The target is UPF0102 protein AWB82_01495, from Caballeronia.

Target sequence: MSKTLGDVFETHALAFLQRQRMRLVARNVTCRGGEIDLVMLDEHGALVFVEVRARKSRHYANAAASVDAKKRARLVLAAQSFLATWRGALPACRFDVVAFDAGRIHWLPDAFRADEA

Starting binder sequence: MIFRKIRELLREIRKYVRKNPILRRVYREFLRAYREFRRRGPSEEDAEELYRNARIFLRDYLRRR

Co-folded model of the target and the binder:
Amino acid sequence: MSKTLGDVFETHALAFLQRQRMRLVARNVTCRGGEIDLVMLDEHGALVFVEVRARKSRHYANAAASVDAKKRARLVLAAQSFLATWRGALPACRFDVVAFDAGRIHWLPDAFRADEA
Amino acid sequence: MIFRKIRELLREIRKYVRKNPILRRVYREFLRAYREFRRRGPSEEDAEELYRNARIFLRDYLRRR
């Protein structure tokens, strides 16, 4: 998939999450060995680290099940790096997936835990 | 053919997003991708993916007002 198309999916996912009352904190957060597509705050003050996926596979019940262990580990690394610079009390954190699959958008809150990497 | 479908969708989307800066950003990304694909001639699969994503956007977020 081209970078241009990937940017479309990511910006679309951002708009979707904003309609769910979440606020953008950062996007395309990188560290050595990891990357997060979107960092959001939900309406309860939790930090939400979001992986955006554009999948067509029907082998899984939904695209969220396809985030492999290496990708999860890279997301955890980037989240840890981001939190190291966080000022103030550490908020509750979670990892979400937004997937574009089978002509639909699928939002999977709390799709995996950091200790599953 | 697929580019005409995309162009017609973008025309419709434009009508709904003009006072919402968040939704206008999505529209601008669709438009940018469309222009690049027209210019460079993408794979048929990439053009279909752009079309599907734009249809999701119009159906799920703009017509539900």
């Amino acid at each position: 998939m081209s970078k241009t198309l990937g940017d479309v999916f990511e910006t679309h996912a951002l708009a979707f999450l904003q309609r769910q009352r979440m606020r953008l904190v950062a996007r395309n957060v990188t560290c050595r060995g990891g990357e997060i597509d979107l960092v959001m705050l939900d309406e309860h003050g939790a930090l939400v680290f979001v992986e955006v996926r554009a999948r067509k596979s029907r082998h899984y019940a939904n695209a969220a099940a396809s985030v492999d262990a290496k990708k999860r580990a890279r997301l955890v690394l980037a989240a840890q790096s981001f939190l190291a610079t966080w000022r103030g009390a550490l908020p509750a954190c979670r990892f979400d997936v937004v997937a574009f699959d089978a002509g639909r958008i699928h939002w999977l809150p709390d799709a995996f835990r950091a200790d599953e990497a | 053919m697929i580019f005409r479908k995309i162009r017609e969708l973008l025309r419709e989307i434009r009508k709904y997003v003009r006072k919402n800066p968040i939704l206008r950003r999505v529209y601008r990304e669709f438009l940018r991708a469309y222009r690049e694909f027209r210019r460079r001639g993408p794979s048929e699969e990439d053009a279909e993916e752009l079309y599907r994503n734009a249809r999701i956007f119009l159906r799920d977020y703009l017509r539900r007002r």

All structures and effects on binding described here are computed by a model rather than measured.

## Mutant 1

What happens when the binder's second helix takes Val26Ser and Glu36Asp? The pair is computed to be strongly unfavorable, so the starting design remains the incumbent, the best design so far. Val26 rests against target Thr11 and His12, while Glu36 hydrogen-bonds to target Thr4. The mutant cannot be placed reliably on the target. A lost nonpolar surface, a shorter reach toward Thr4, or both could be responsible.

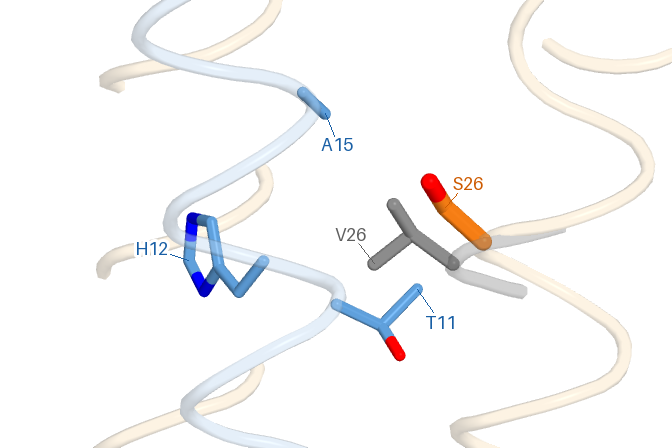
Val26Ser, overlaid on the earlier pose, with the old side chain gray, the new one orange, and target Thr11, His12 and Ala15 blue. In every panel, a dashed line is a polar contact in that particular model; the description keeps to bonds found in a majority of the models.

## Mutant 2

Does reversing a charge on the third helix, with Arg52Asp, make a difference? It is computed to be about neutral and is not kept. Arg52 lies near target Lys56, another positive residue, whereas the aspartate only grazes target Arg58. The edit removes a possible repulsion but forms no salt bridge in its place.

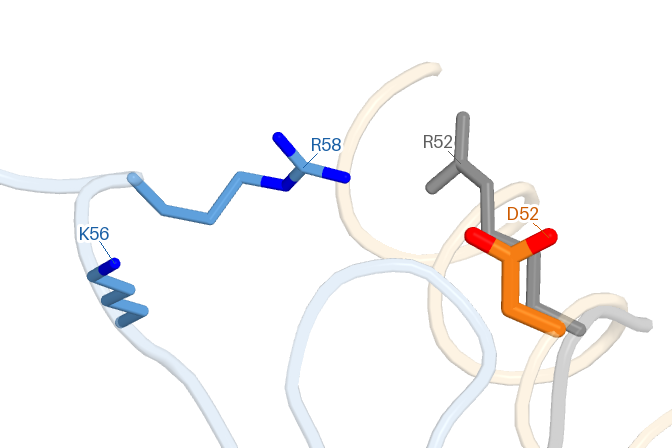
Arg52Asp with target Lys56 and Arg58.

## Mutant 3

How does the binder fare with Val26His and Tyr61Ile? The computed effect is strongly unfavorable, and the incumbent stays. Tyr61, on the third helix, lies against target His12, Phe16 and Arg19, so both edits alter neighbors of His12. No dependable complex emerges. A bulkier, polar histidine may fit poorly in the valine's place, but its effect cannot be separated from that of replacing the tyrosine.

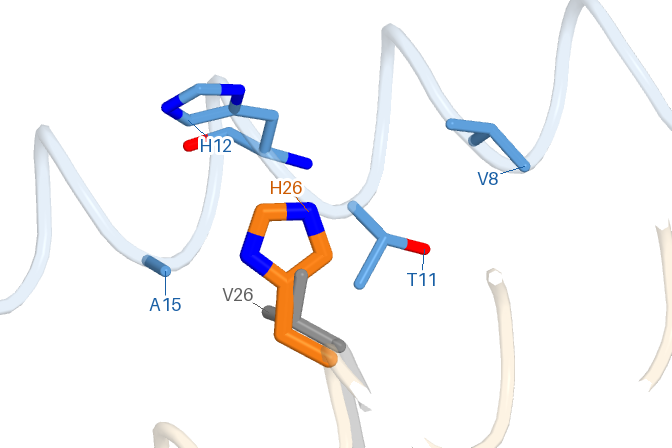
Val26His with target Val8, Thr11, His12 and Ala15.

## Mutant 4

What does Glu49Met do on the third helix? This edit is computed to be favorable, and the mutant becomes the incumbent. The glutamate touches only target Lys56. Methionine keeps that contact and also reaches target Leu5, Phe9, Ala54 and Arg55. Its flexible, nonpolar side chain probably suits the hydrophobic patch around Leu5 and Phe9, where burying a charge would be costly.

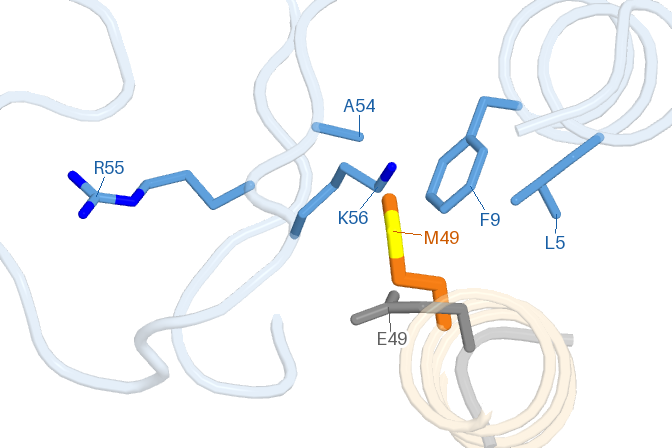
Glu49Met with target Leu5, Phe9, Ala54, Arg55 and Lys56.

## Mutant 5

One helical turn along, what follows from Asn53Ala? It is computed to be strongly unfavorable and is discarded. Asn53 sits against target Phe9, His12 and Phe100 and makes a hydrogen bond to His12. Alanine retains only the Phe9 contact. This single edit shows that the asparagine matters to the prediction, probably through both its polar amide and the space it fills.

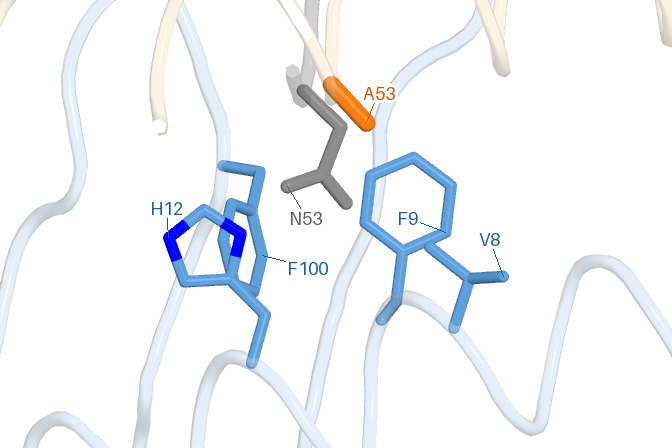
Asn53Ala with target Val8, Phe9, His12 and Phe100.

## Mutant 6

How does the second helix respond to Phe30Met? The result is computed to be favorable, and Met30 joins Met49 in the incumbent. Both the old and new side chains touch target Val8, and the differences appear elsewhere. Binder Ile22 gains target Leu14, while binder Glu29 meets target Asp7 and hydrogen-bonds to Thr11. Meanwhile, binder Arg32 loses its salt bridge to Asp7, and binder Leu50 leaves Val8. Replacing a rigid ring with a flexible chain may let the helix settle differently.

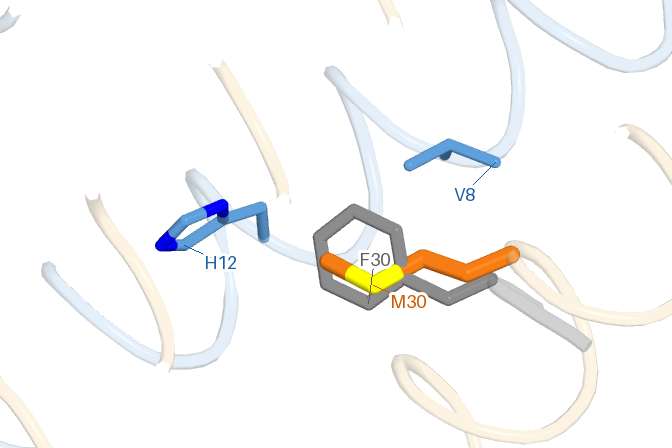
Phe30Met with target Val8 and His12.

## Mutant 7

What if Arg25Tyr is combined with Tyr61Ser? Together they are computed to be strongly unfavorable, and neither is carried forward. Arg25, on the second helix, touches target Thr11 and sits near the similarly charged target Arg27. Tyrosine removes that charge, while serine at 61 offers far less surface to target His12, Phe16 and Arg19. The mutant's placement is too uncertain for contacts to show which edit does the harm.

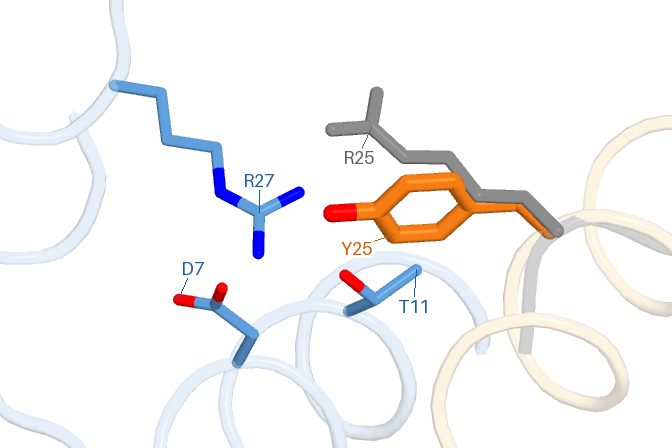
Arg25Tyr, overlaid on the earlier pose, with target Asp7, Thr11 and Arg27.

## Mutant 8

What comes of Arg59Tyr and Tyr61Glu, both on the third helix? Their computed effect is roughly neutral, leaving the incumbent in place. Arg59's hydrogen bond to the backbone of target Gly103 gives way to a glancing contact with target Arg104. Glu61 trades the tyrosine's packing for a salt bridge to target Arg19, which binder Leu23 and Arg64 now touch too. Gains and losses may cancel, and a ring at 61 appears dispensable here.

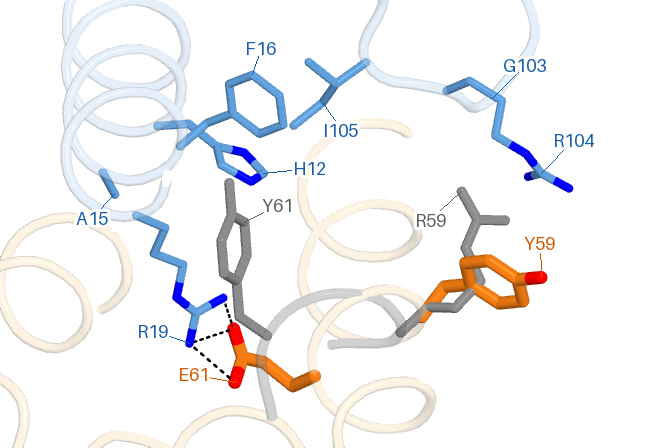
Arg59Tyr and Tyr61Glu with target residues including His12, Phe16, Arg19, Gly103 and Arg104.

## Mutant 9

With Met30 and Met49 in place, what does Arg52Asp do? Again it is computed to be about neutral, and it is left out. Neither arginine nor aspartate holds a lasting contact with the target in this setting. Binder Met49 loses touch with target Met1, at no apparent cost.

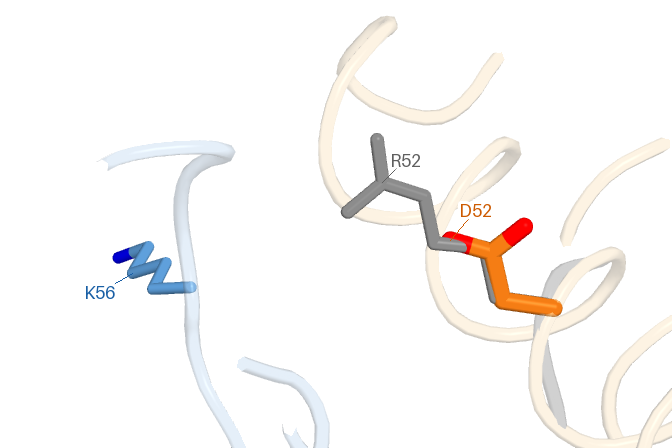
Arg52Asp with target Lys56.

## Mutant 10

Where do two smaller side chains, from Glu29Ala and Phe57Ser, leave the design? The mutant is computed to be unfavorable and is set aside. On the second helix, Ala29 still touches target Val8 and Thr11 but gives up the Asp7 contact and the hydrogen bond to Thr11. On the third, Ser57 merely brushes target His12, against which the phenylalanine rests. Binder Asn53 gains Val8, while binder Ile22 and Arg25 lose target Leu14 and Thr11, respectively. Either edit could account for the decline.

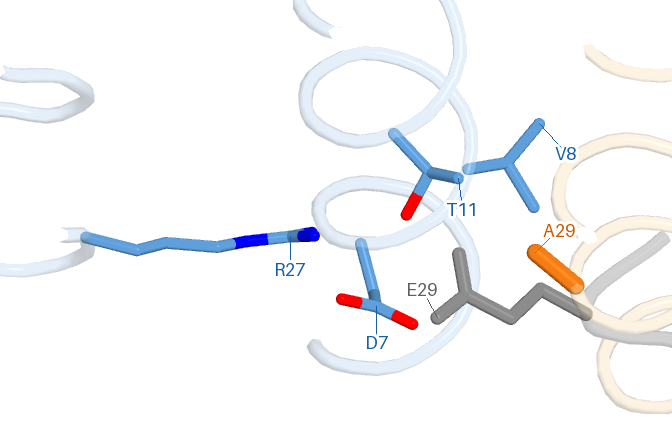
Glu29Ala with target Asp7, Val8, Thr11 and Arg27.

## Mutant 11

How does one polar residue compare with another in Asn53Ser? The swap is computed to be unfavorable, so Asn53 stays. Like alanine before it, serine touches only target Phe9, losing both the packing and the hydrogen bond with target His12. Polarity alone seems insufficient, probably because serine lacks the reach of asparagine.

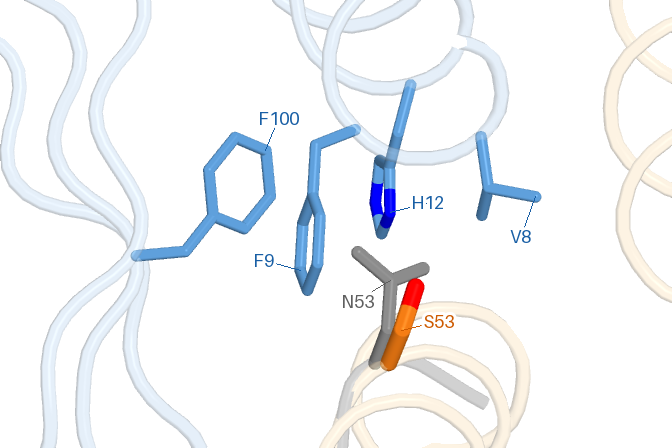
Asn53Ser with target Val8, Phe9, His12 and Phe100.

## Mutant 12

What is the effect of Asp46Gln together with Tyr61His? It is computed to be strongly unfavorable, and the incumbent is unchanged. The edits lie far apart on the third helix, with Asp46 against target Leu5 and Tyr61 against target His12, Phe16 and Arg19. The mutant has no trustworthy bound arrangement, so contacts do not explain why these fairly mild substitutions cost so much.

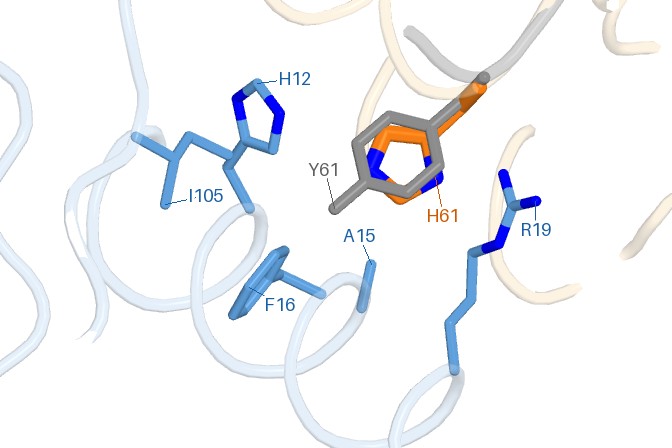
Tyr61His, overlaid on the earlier pose, with target His12, Ala15, Phe16, Arg19 and Ile105.

## Mutant 13

Does it matter if Arg52Gly removes a side chain altogether? The computed outcome is essentially neutral, and the edit is not adopted. Neither residue engages the target consistently. Although glycine tends to destabilize helices, it fares much like arginine and aspartate here, suggesting that position 52 contributes little to the interface.

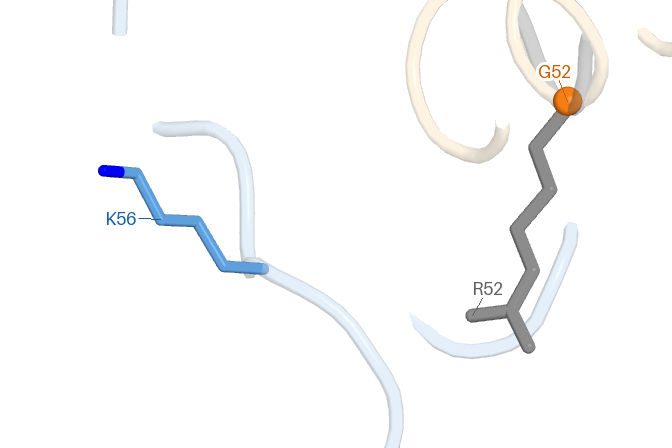
Arg52Gly with target Lys56.

## Mutant 14

How does Val26His behave alongside Leu50Ile? This combination is computed to be strongly unfavorable and is dropped. In the incumbent, Val26 meets target Thr11 and His12, and Leu50 reaches target Leu5 from the third helix. The mutant yields no reliable placement. Every mutant replacing Val26 has ended this way, which suggests a need for a compact nonpolar residue, though each also carries a second edit.

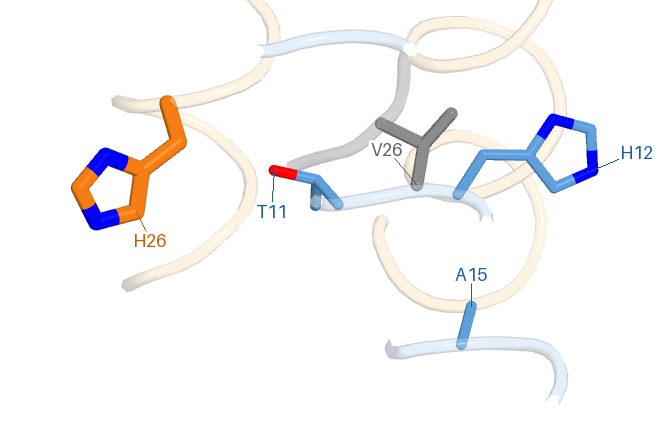
Val26His, overlaid on the earlier pose, with target Thr11, His12 and Ala15.

## Mutant 15

What happens when Phe57Ala accompanies Tyr61Glu? The two are computed to be strongly unfavorable, and the incumbent stands. Ala57 still touches target His12, and Glu61 again forms a salt bridge with target Arg19. Elsewhere, binder Val26 loses target Thr11 and His12, and binder Ile22 loses target Leu14. New contacts, including a salt bridge from binder Glu29 to target Arg27, evidently do not compensate. Since Tyr61Glu is tolerated beside Arg59Tyr, losing the Phe57 ring is the likelier cause, though it is not tested alone.

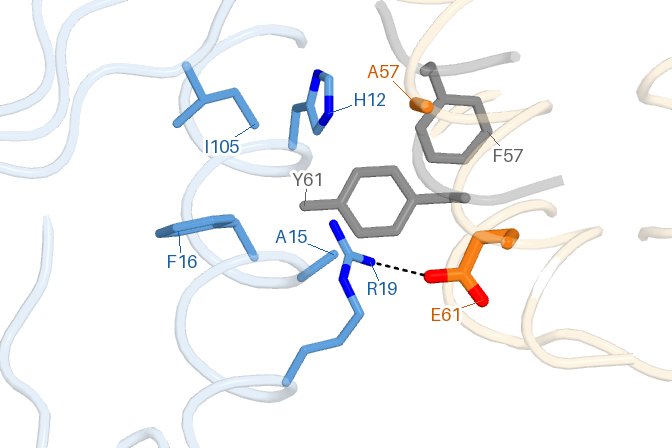
Phe57Ala and Tyr61Glu with target His12, Ala15, Phe16, Arg19 and Ile105.

## Mutant 16

What do Arg25Tyr and Met49Leu do together? Their effect is computed to be strongly unfavorable, so both are rejected. Arg25 lies against target Thr11, and Met49 spans target Met1, Leu5, Phe9 and Ala54. Where the mutant would sit is unclear. Branched leucine may fit that patch less well than methionine, but Arg25Tyr also appears in an earlier strongly unfavorable pair and could be responsible.

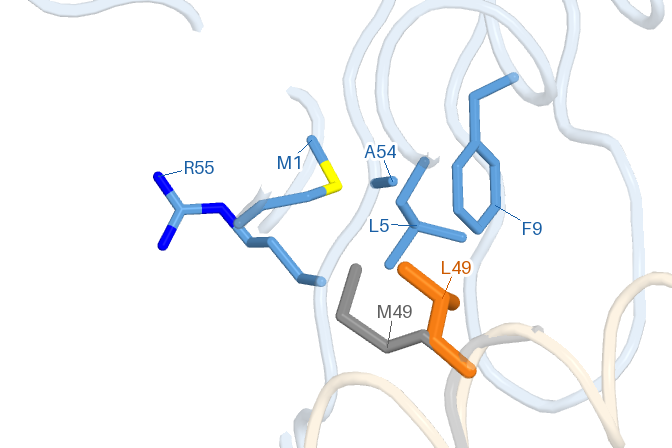
Met49Leu, overlaid on the earlier pose, with target Met1, Leu5, Phe9, Ala54 and Arg55.

## Mutant 17

How does the design respond to Glu29Ala with Tyr61Leu? The pair is computed to be favorable, and both edits enter the incumbent. Ala29 keeps only target Val8, and Leu61 has no persistent target contact. Elsewhere, binder Arg32 regains its salt bridge to target Asp7, binder Leu50 returns to Val8, and binder Ile22 trades target Leu14 for Gln18. Binder Arg25 is also no longer close to the positive target Arg27. The benefit may come from this resettling, and neither edit can be credited alone.

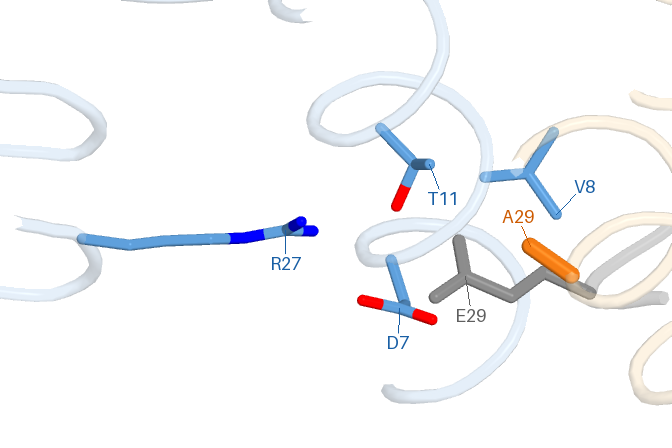
Glu29Ala with target Asp7, Val8, Thr11 and Arg27.

## What this target wants

The best design overall is mutant 17, which carries Glu29Ala, Phe30Met, Glu49Met and Tyr61Leu. Relative to the start, it is computed to be strongly favorable.

Final binder sequence: MIFRKIRELLREIRKYVRKNPILRRVYRAMLRAYREFRRRGPSEEDAEMLYRNARIFLRDLLRRR

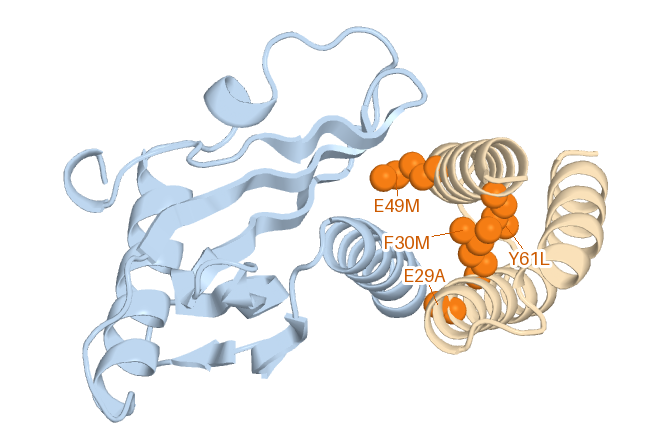
The whole final complex, with the target pale blue, the binder pale orange, and side chains that differ from the start as orange spheres.

The predictions favor two binder helices lying along the target's helix from Thr4 to Arg19. The clearest preferences come from single edits. At binder position 49, methionine covers the hydrophobic patch of target Leu5, Phe9 and Ala54. At 30, methionine is preferred to phenylalanine against target Val8. At 53, asparagine supplies a hydrogen bond to target His12 that the shorter alanine and serine do not.

Paired edits suggest, less firmly, keeping the binder's compact Val26 and aromatic Phe57 around His12, and avoiding polar residues at 26, small ones at 57 and tyrosine at 25. In the final model, polar contacts border this core: binder Arg32 with target Asp7, binder Glu36 with target Thr4, binder Arg59 with the backbone of target Gly103, and binder Asp60 with target Arg19. Their individual value is untested.

Binder position 52 is indifferent to the residues tried, and alanine at 29 with leucine at 61 is favored even though both touch the target less than the residues they replace. The predictions favor preserving the fit around target Leu5, Val8, Phe9 and His12 over keeping every contact at the edges.